# An antibody Fv against a cupredoxin domain-containing protein from a Bdellovibrionales bacterium

Target sequence: MTKSHFILFLLNLLIFATSLEASQYSLETKNGYFFPEVIEIPANEKVILLVKNTGSEAEEFESLELNREKIVLPGKTIKVKLGPLKPGEYSFFGEFHPNTANGKILVK

Starting Fv, with VH and VL each numbered sequentially: VH: EVQLQQSGAELVRAGSSVKMSCKASGYNITSHKMNWVKQRPGQGLEWIGYIFALKGDIKYNEKFKGKTTLTVDKSSSTAYMQLRSLTSEDSAVYFCARQPTKYPGSAMDYWGQGTTLTVSS VL: DIQMTQTTSSLSASLGDRVTISCRASQDTDQPVNWYQQKPDGTVKLLIYYNSNLESGVPSRFSGSGSGTDYSLTISNLEQEDIATYFCQQKYNRTITFGGGTKLEIK

Predicted starting complex, target first:
């Protein structure tokens, strides 16, 4: 590894470190379902929930308790900013499949 | 063949309450958000709130909190909006409008014909 | 809360003209904009959903475009039946906001 590659590696590590200031958690939506149905996140911290639609239908991540609502098209990933939250359970659902697309955020 | 049929025009006195209806046909009223929209004479459209009966979800525009109550009667497939403590500022046409569940955009794909409310002193 | 601004409240154009109606969101929500037509008799219909998709039965001379904070509705080859008021709308975090409307008249 040359000196220039080492410097570029350190710069990328610093950029990565600053982007981790808010922890990221992953949620998948696929054809009217969310995976996993229960996501655990830490209390009293800002987090970013990455919602990726791997299905063929549009979906909308929606949570009444969190006052969040965001459309995610097939093949896209959206960012949902959360917290800081008190410990508890926070439900979410998919507006376009409200009978099947359901889940919870468990905050500890 | 989705249709939203709203109740007839109302003439009411200031200080009273009114309850208007929006009867839905051609779909299950509980499975879609039902919005209510206000339009004063010569003015634009102003969102009042929605009710999503399937999820027990009611959201009001902050301007209309305390003024408005939204309900749905599943058995009659009818949405209701009650306005209380009426003033001349409440004189307007009121629309109900449905949100679809099958395509993106959070649009309002079907609208009622509107209910005209006139508040007299 | 999001504010939707249509700075042109009234617009006059001739038959056959190309007309563009603008709408600006107060911030970039990464959420779509919808467009509605209100005819002079008061009836309201959805024209465009999700920025650029035509609702069923809407003539192809209508088109929508935009991203970020700037959106527009374009009517090509203006016809007499296009006399109406046009509203943009966005939903963000369960709150719905309409633009102030643009009244289109044919001279």
């Amino acid at each position: 590894m040359t000196k220039s590659h080492f410097i570029l590696f350190l710069l990328n590590l610093l950029i990565f470190a600053t982007s981790l200031e808010a922890s990221q958690y992953s949620l998948e939506t696929k054809n009217g379902y969310f995976f996993p149905e229960v996501i655990e996140i830490p209390a009293n911290e800002k987090v970013i929930l990455l919602v990726k639609n791997t299905g063929s239908e549009a979906e909308e991540f929606e949570s009444l308790e969190l006052n969040r609502e965001k459309i995610v098209l097939p093949g896209k990933t959206i960012k949902v900013k959360l917290g800081p939250l008190k410990p508890g359970e926070y439900s979410f659902f998919g507006e376009f499949h409200p009978n099947t697309a359901n889940g919870k955020i468990l905050v500890k | 063949e989705v249709q939203l049929q709203q109740s007839g025009a109302e003439l009411v006195r200031a200080g009273s309450s009114v309850k208007m209806s929006c009867k839905a046909s051609g779909y299950n009223i509980t499975s879609h958000k039902m919005n209510w929209v206000k339009q004063r004479p010569g003015q634009g459209l102003e969102w009042i709130g929605y009710i999503f009966a399937l999820k027990g979800d009611i959201k009001y525009n902050e301007k209309f909190k305390g003024k408005t109550t939204l309900t749905v009667d599943k058995s009659s497939s009818t949405a209701y909006m009650q306005l209380r403590s009426l003033t001349s500022e409440d004189s307007a046409v009121y629309f109900c409008a449905r949100q679809p569940t099958k395509y993106p955009g959070s649009a309002m794909d079907y609208w009622g014909q509107g209910t005209t409310l006139t508040v007299s002193s | 809360d999001i504010q939707m601004t249509q700075t042109t409240s009234s617009l006059s154009a001739s038959l056959g003209d190309r007309v563009t109606i603008s709408c600006r969101a107060s911030q970039d929500t990464d959420q779509p904009v919808n467009w509605y037509q209100q005819k002079p008799d008061g009836t309201v219909k959805l024209l465009i959903y999700y920025n650029s998709n035509l609702e069923s039965g809407v003539p192809s001379r209508f088109s929508g475009s935009g991203s970020g904070t700037d959106y527009s509705l374009t009517i090509s080859n203006l016809e007499q039946e296009d006399i109406a008021t046009y509203f943009c709308q966005q939903k963000y975090n369960r709150t719905i906001t309409f633009g102030g409307g643009t009244k289109l008249e044919i001279k």

Every structure and effect described here comes from a prediction model, and no binding has been measured.

## VH K59Y + VL Y50V

What do a tyrosine in CDR-H2 and a valine in CDR-L2 do?

Prediction: The pair is predicted to be damaging, so the starting design remains the current lead. VH K59 only grazes target N67, while VL Y50 rests on the hydrophobic I71 and L73. Valine may cover them less well, but the mutant's placement is too uncertain to tell.

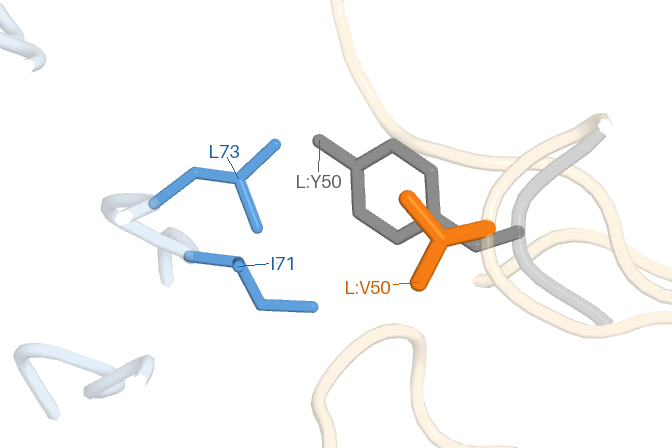
VL Y50V beside target I71 and L73, with the old side chain gray, the new one orange and target residues blue. Each close-up shows one of several predicted models, with close polar atoms joined by dashes; some don't hold up in repeat predictions, and the text doesn't count them.

## VH K55A + VH G105A

How do alanines in CDR-H2 and CDR-H3 fare?

Prediction: This mutant is predicted to bind worse, and its position is unreliable. VH G105 merely brushes target I71, but VH K55 lies against F93 and P98 and hydrogen-bonds to N102 and the P98 backbone. Alanine lacks both that reach and the amino group.

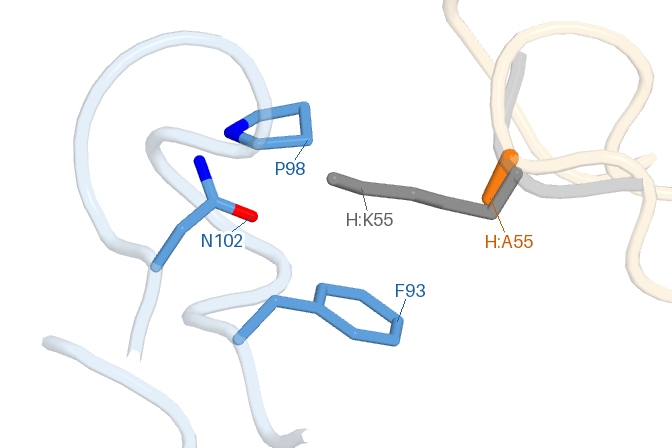
VH K55A, laid onto the earlier design's pose, near target F93, P98 and N102.

## VH K33R + VL R94Y

What follows from arginine in CDR-H1 and tyrosine in CDR-L3?

Prediction: A predicted loss, with no dependable binding geometry. VH K33 forms salt bridges with target E62, E69 and E95. VL R94 contacts L64 and hydrogen-bonds to N67 and, through its backbone, E69. Arginine may fit differently among the glutamates, while tyrosine removes a positive charge beside them.

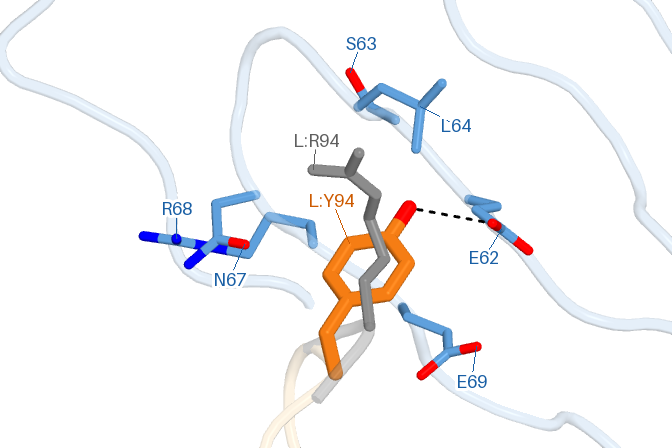
VL R94Y near target L64, N67, R68 and E69.

## VH K55D + VL Q31V

How do aspartate in CDR-H2 and valine in CDR-L1 compare with the originals?

Prediction: They are predicted to be strongly deleterious, and the model cannot place the mutant reliably. Aspartate shortens VH K55 and reverses its charge near an acidic surface. VL Q31 leans on target K70 and hydrogen-bonds to the I71 backbone, a bond valine's side chain cannot make.

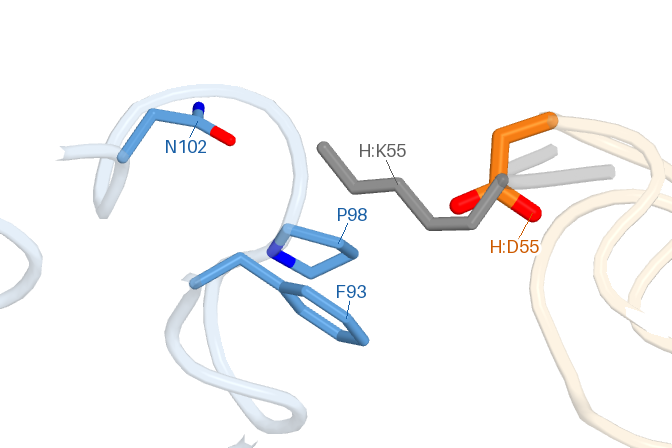
VH K55D, superimposed on the earlier design's pose, with target F93, P98 and N102.

## VH L54S + VL Y50A

What happens with smaller side chains in both CDR2 loops?

Prediction: The replacements are predicted to diminish binding. VH L54 covers target P98, and VL Y50 covers I71 and L73. Lost nonpolar surface is a plausible cause, though the mutant's contacts are uncertain.

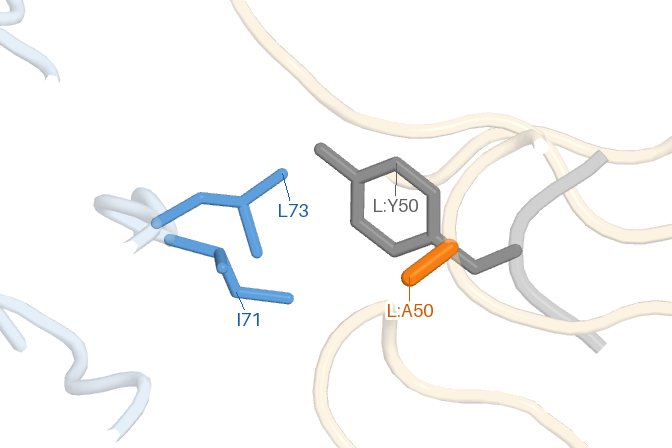
VL Y50A beside target I71 and L73.

## VH F52L + VL Y50G

What if leucine and glycine replace aromatic residues in the CDR2 loops?

Prediction: Another predicted loss, again without a trustworthy pose. VH F52 sits against target F93 and P98, which may suit a flat ring better than leucine. Glycine at VL 50 offers no side chain to I71 or L73.

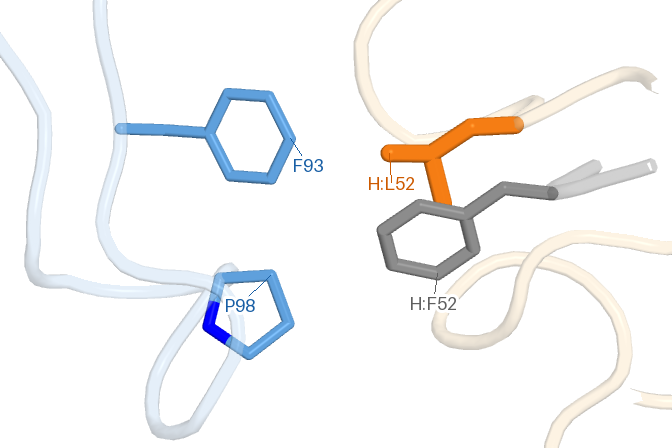
VH F52L against target F93 and P98.

## VH D57S + VL K91R

What do serine in CDR-H2 and arginine in CDR-L3 bring?

Prediction: The pair is predicted to be neutral and is not kept. Serine retains VH D57's contact with target L64 and removes a like charge near E62. VL R91 adds E60 to the lysine's salt bridges with E69 and E95. However, VL R94 loses its backbone hydrogen bond to E69, perhaps offsetting these changes.

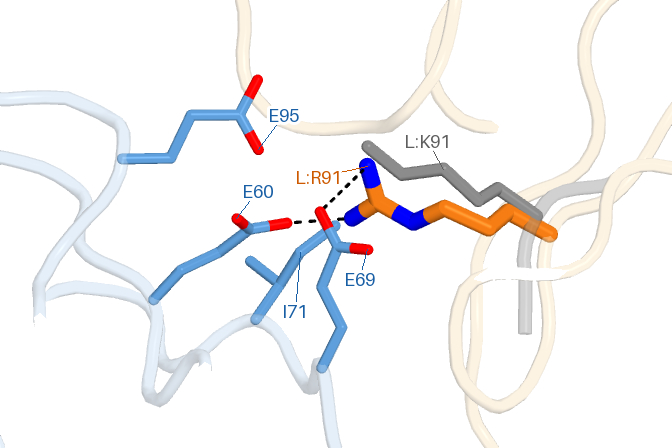
VL K91R among target E60, E69, I71 and E95.

## VH P100G + VH Y103V

How does CDR-H3 respond to glycine and valine?

Prediction: The mutant is predicted to bind better and becomes the current lead. Both original residues only skim target F96, and neither replacement makes a lasting contact. Instead, VH T101 settles against F96, while VH Q99 loses its hydrogen bond to E95. Less rigidity and bulk may let the loop reposition.

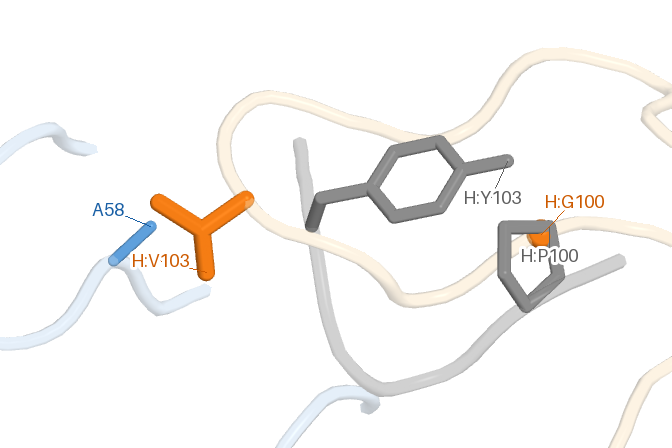
VH P100G + VH Y103V near target A58.

## VH F52Y + VL K91R

What does tyrosine in CDR-H2 do alongside arginine in CDR-L3?

Prediction: A predicted gain makes this the current lead. VH Y52 stays against target F93 and E95 but leaves P98. In the preceding lead, VL K91 bridges to E60, E69 and E95, whereas arginine keeps only E60 and E69. Ring and charge are conserved, but the contacts do not explain the improvement.

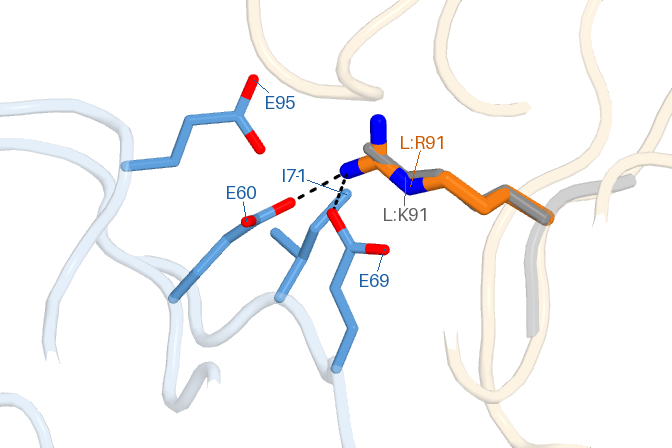
VL K91R with target E60, E69, I71 and E95.

## VL T29R + VL Y50M

How do arginine in CDR-L1 and methionine in CDR-L2 fare?

Prediction: Together they are predicted to diminish binding, although VL R94 regains its backbone bond to target E69. VL 29 hardly reaches K70 as either residue. Methionine only grazes L73, where VL Y50 makes firm contact, suggesting that a flexible hydrophobic chain substitutes poorly for the ring.

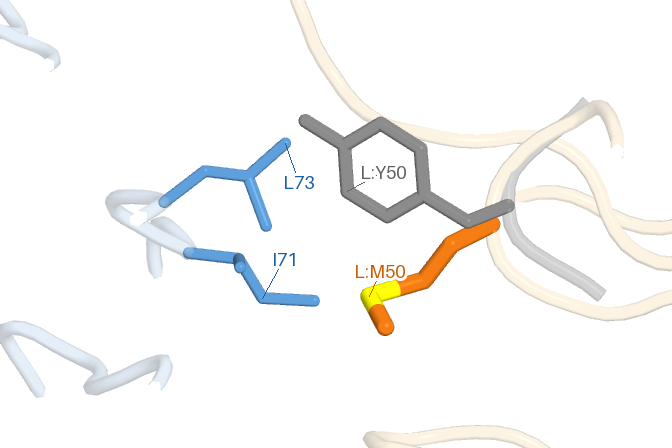
VL Y50M beside target I71 and L73.

## VL Y50T + VL R91H

What comes of threonine in CDR-L2 and histidine in CDR-L3?

Prediction: This mutant is predicted to bind far worse. VL T50 still meets target L73. VL H91, shorter than arginine and mostly uncharged, touches E69 but loses the salt bridges to E60 and E69, a likely cost. VH S106 also leaves F96.

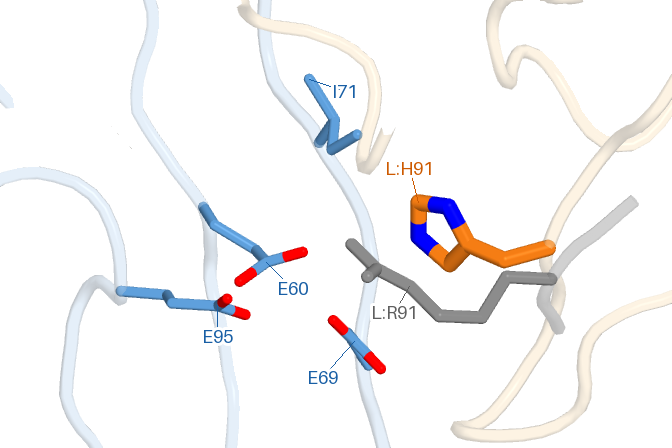
VL R91H among target E60, E69, I71 and E95.

## VH Q99T + VH P104A

What do threonine and alanine do in CDR-H3?

Prediction: They are predicted to boost binding greatly and join the current lead. VH 99 remains at the fringe of target E95, and VH A104 gives up the proline's contact with L73. Elsewhere, VH K102 gains a salt bridge to E57 and rests on F96. A reshaped loop may thus outweigh the losses, which include VH K55's bond to N102 and VH S106's contact with F96.

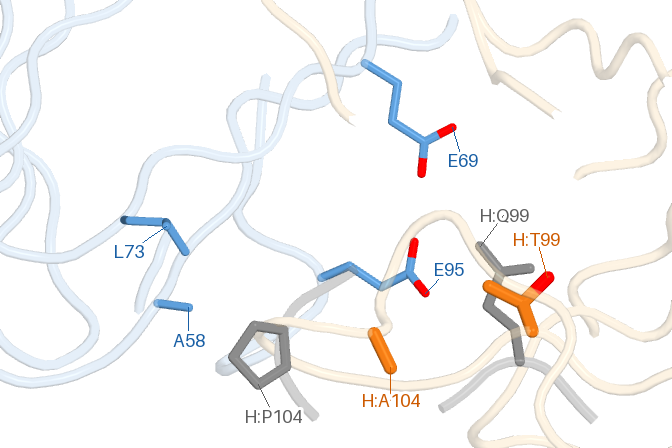
VH Q99T + VH P104A near target A58, E69, L73 and E95.

## VH L54K + VL Y50A

How does lysine in CDR-H2 combine with alanine in CDR-L2?

Prediction: A large predicted loss. VH K54 keeps the leucine's contact with target P98 and adds a hydrogen bond to N99. But VL A50 loses hold of I71 and L73, and VH K102 leaves E57 and F96. These losses probably outweigh the new bond.

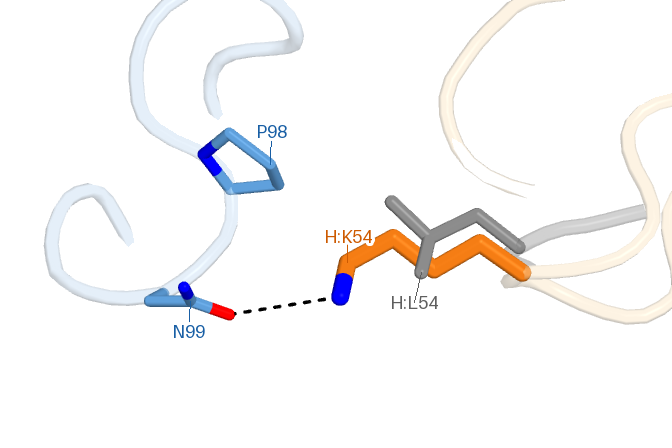
VH L54K beside target P98 and N99.

## VH D57T + VL Y50S

What is the effect of small hydroxyl residues in both CDR2 loops?

Prediction: The pair is predicted to be very damaging. VH T57 keeps target L64 and removes the like charge near E62, and VL R91 gains a bridge to E95. Yet VL S50 loses I71 and L73, and VH K102's bridge to E57 breaks. Since serine at VH 57 appears in a neutral pair, VL Y50S is the likelier cause.

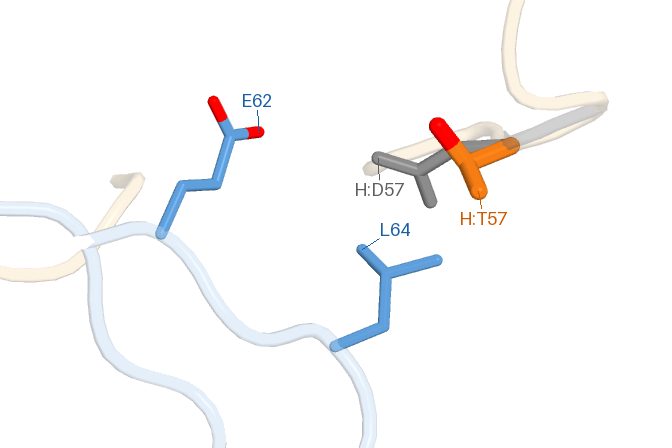
VH D57T near target E62 and L64.

## VH K55V + VH K102Y

What if valine and tyrosine replace lysines in CDR-H2 and CDR-H3?

Prediction: Binding is predicted to diminish sharply, and the mutant cannot be positioned with confidence. In the current lead, VH K55 lies along target F93, and VH K102 engages E57 and F96. Removing both positive charges probably weakens attraction to this acidic face.

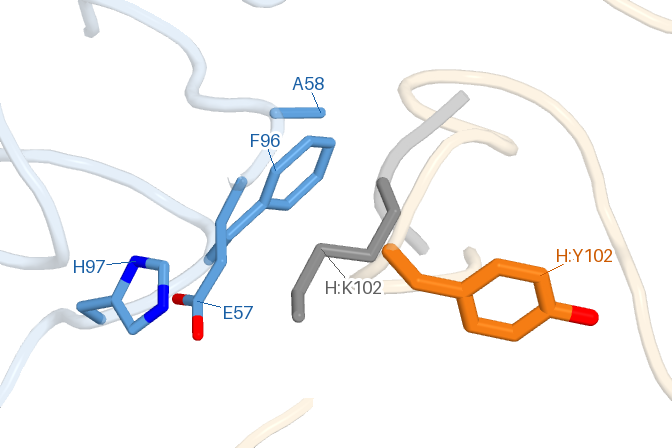
VH K102Y near target E57, A58, F96 and H97.

## VH K102Y + VL D30M

How does tyrosine in CDR-H3 fare with methionine in CDR-L1?

Prediction: This mutant is predicted to bind much worse. VH Y102 preserves the contact with target F96 but cannot form a salt bridge with E57. VL M30 loses only the aspartate's faint contacts with T77 and I78, so the missing bridge seems the better explanation.

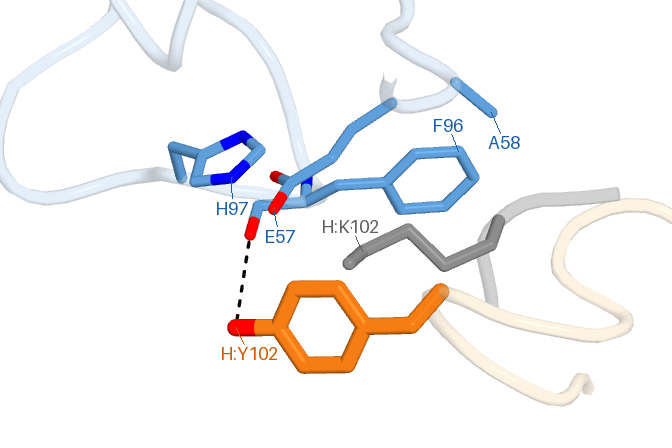
VH K102Y with target E57, A58, F96 and H97.

## What the predictions favor

The best design carries VH F52Y + Q99T + P100G + Y103V + P104A and VL K91R. It is predicted to bind far better than the start, with a confidently modelled interface.

Final sequence: VH: EVQLQQSGAELVRAGSSVKMSCKASGYNITSHKMNWVKQRPGQGLEWIGYIYALKGDIKYNEKFKGKTTLTVDKSSSTAYMQLRSLTSEDSAVYFCARTGTKVAGSAMDYWGQGTTLTVSS VL: DIQMTQTTSSLSASLGDRVTISCRASQDTDQPVNWYQQKPDGTVKLLIYYNSNLESGVPSRFSGSGSGTDYSLTISNLEQEDIATYFCQQRYNRTITFGGGTKLEIK

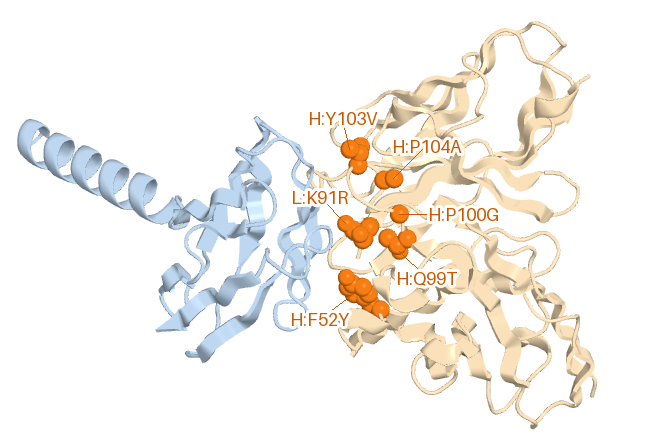
The whole final complex, with the target pale blue, the binder pale orange and side chains that differ from the start as orange spheres.

Because replacements come in pairs, each position's role is inferred. Above all, the predictions favor long, positive side chains facing the target's glutamates: VH K33 at E62, E69 and E95, VL R91 at E60 and E69, and VH K102 at E57.

Around these charges, they favor aromatic or long side chains over hydrophobic patches: VL Y50 on target I71 and L73, VH Y52 and VH K55 on F93, and VH L54 on P98. Hydrogen bonds run from VL Q31 to the target's I71 backbone, and from VL R94 and VH K59 to N67. In CDR-H3, smaller residues in place of prolines and bulky neighbors appear to let VH K102 reach the target.

The changes to avoid are replacing VL Y50, shortening VH K55, and removing the positive charge at VL 91 or VH 102, since every mutant that does so is a predicted loss. Relieving the like charge at VH D57 brings no predicted gain in either pairing.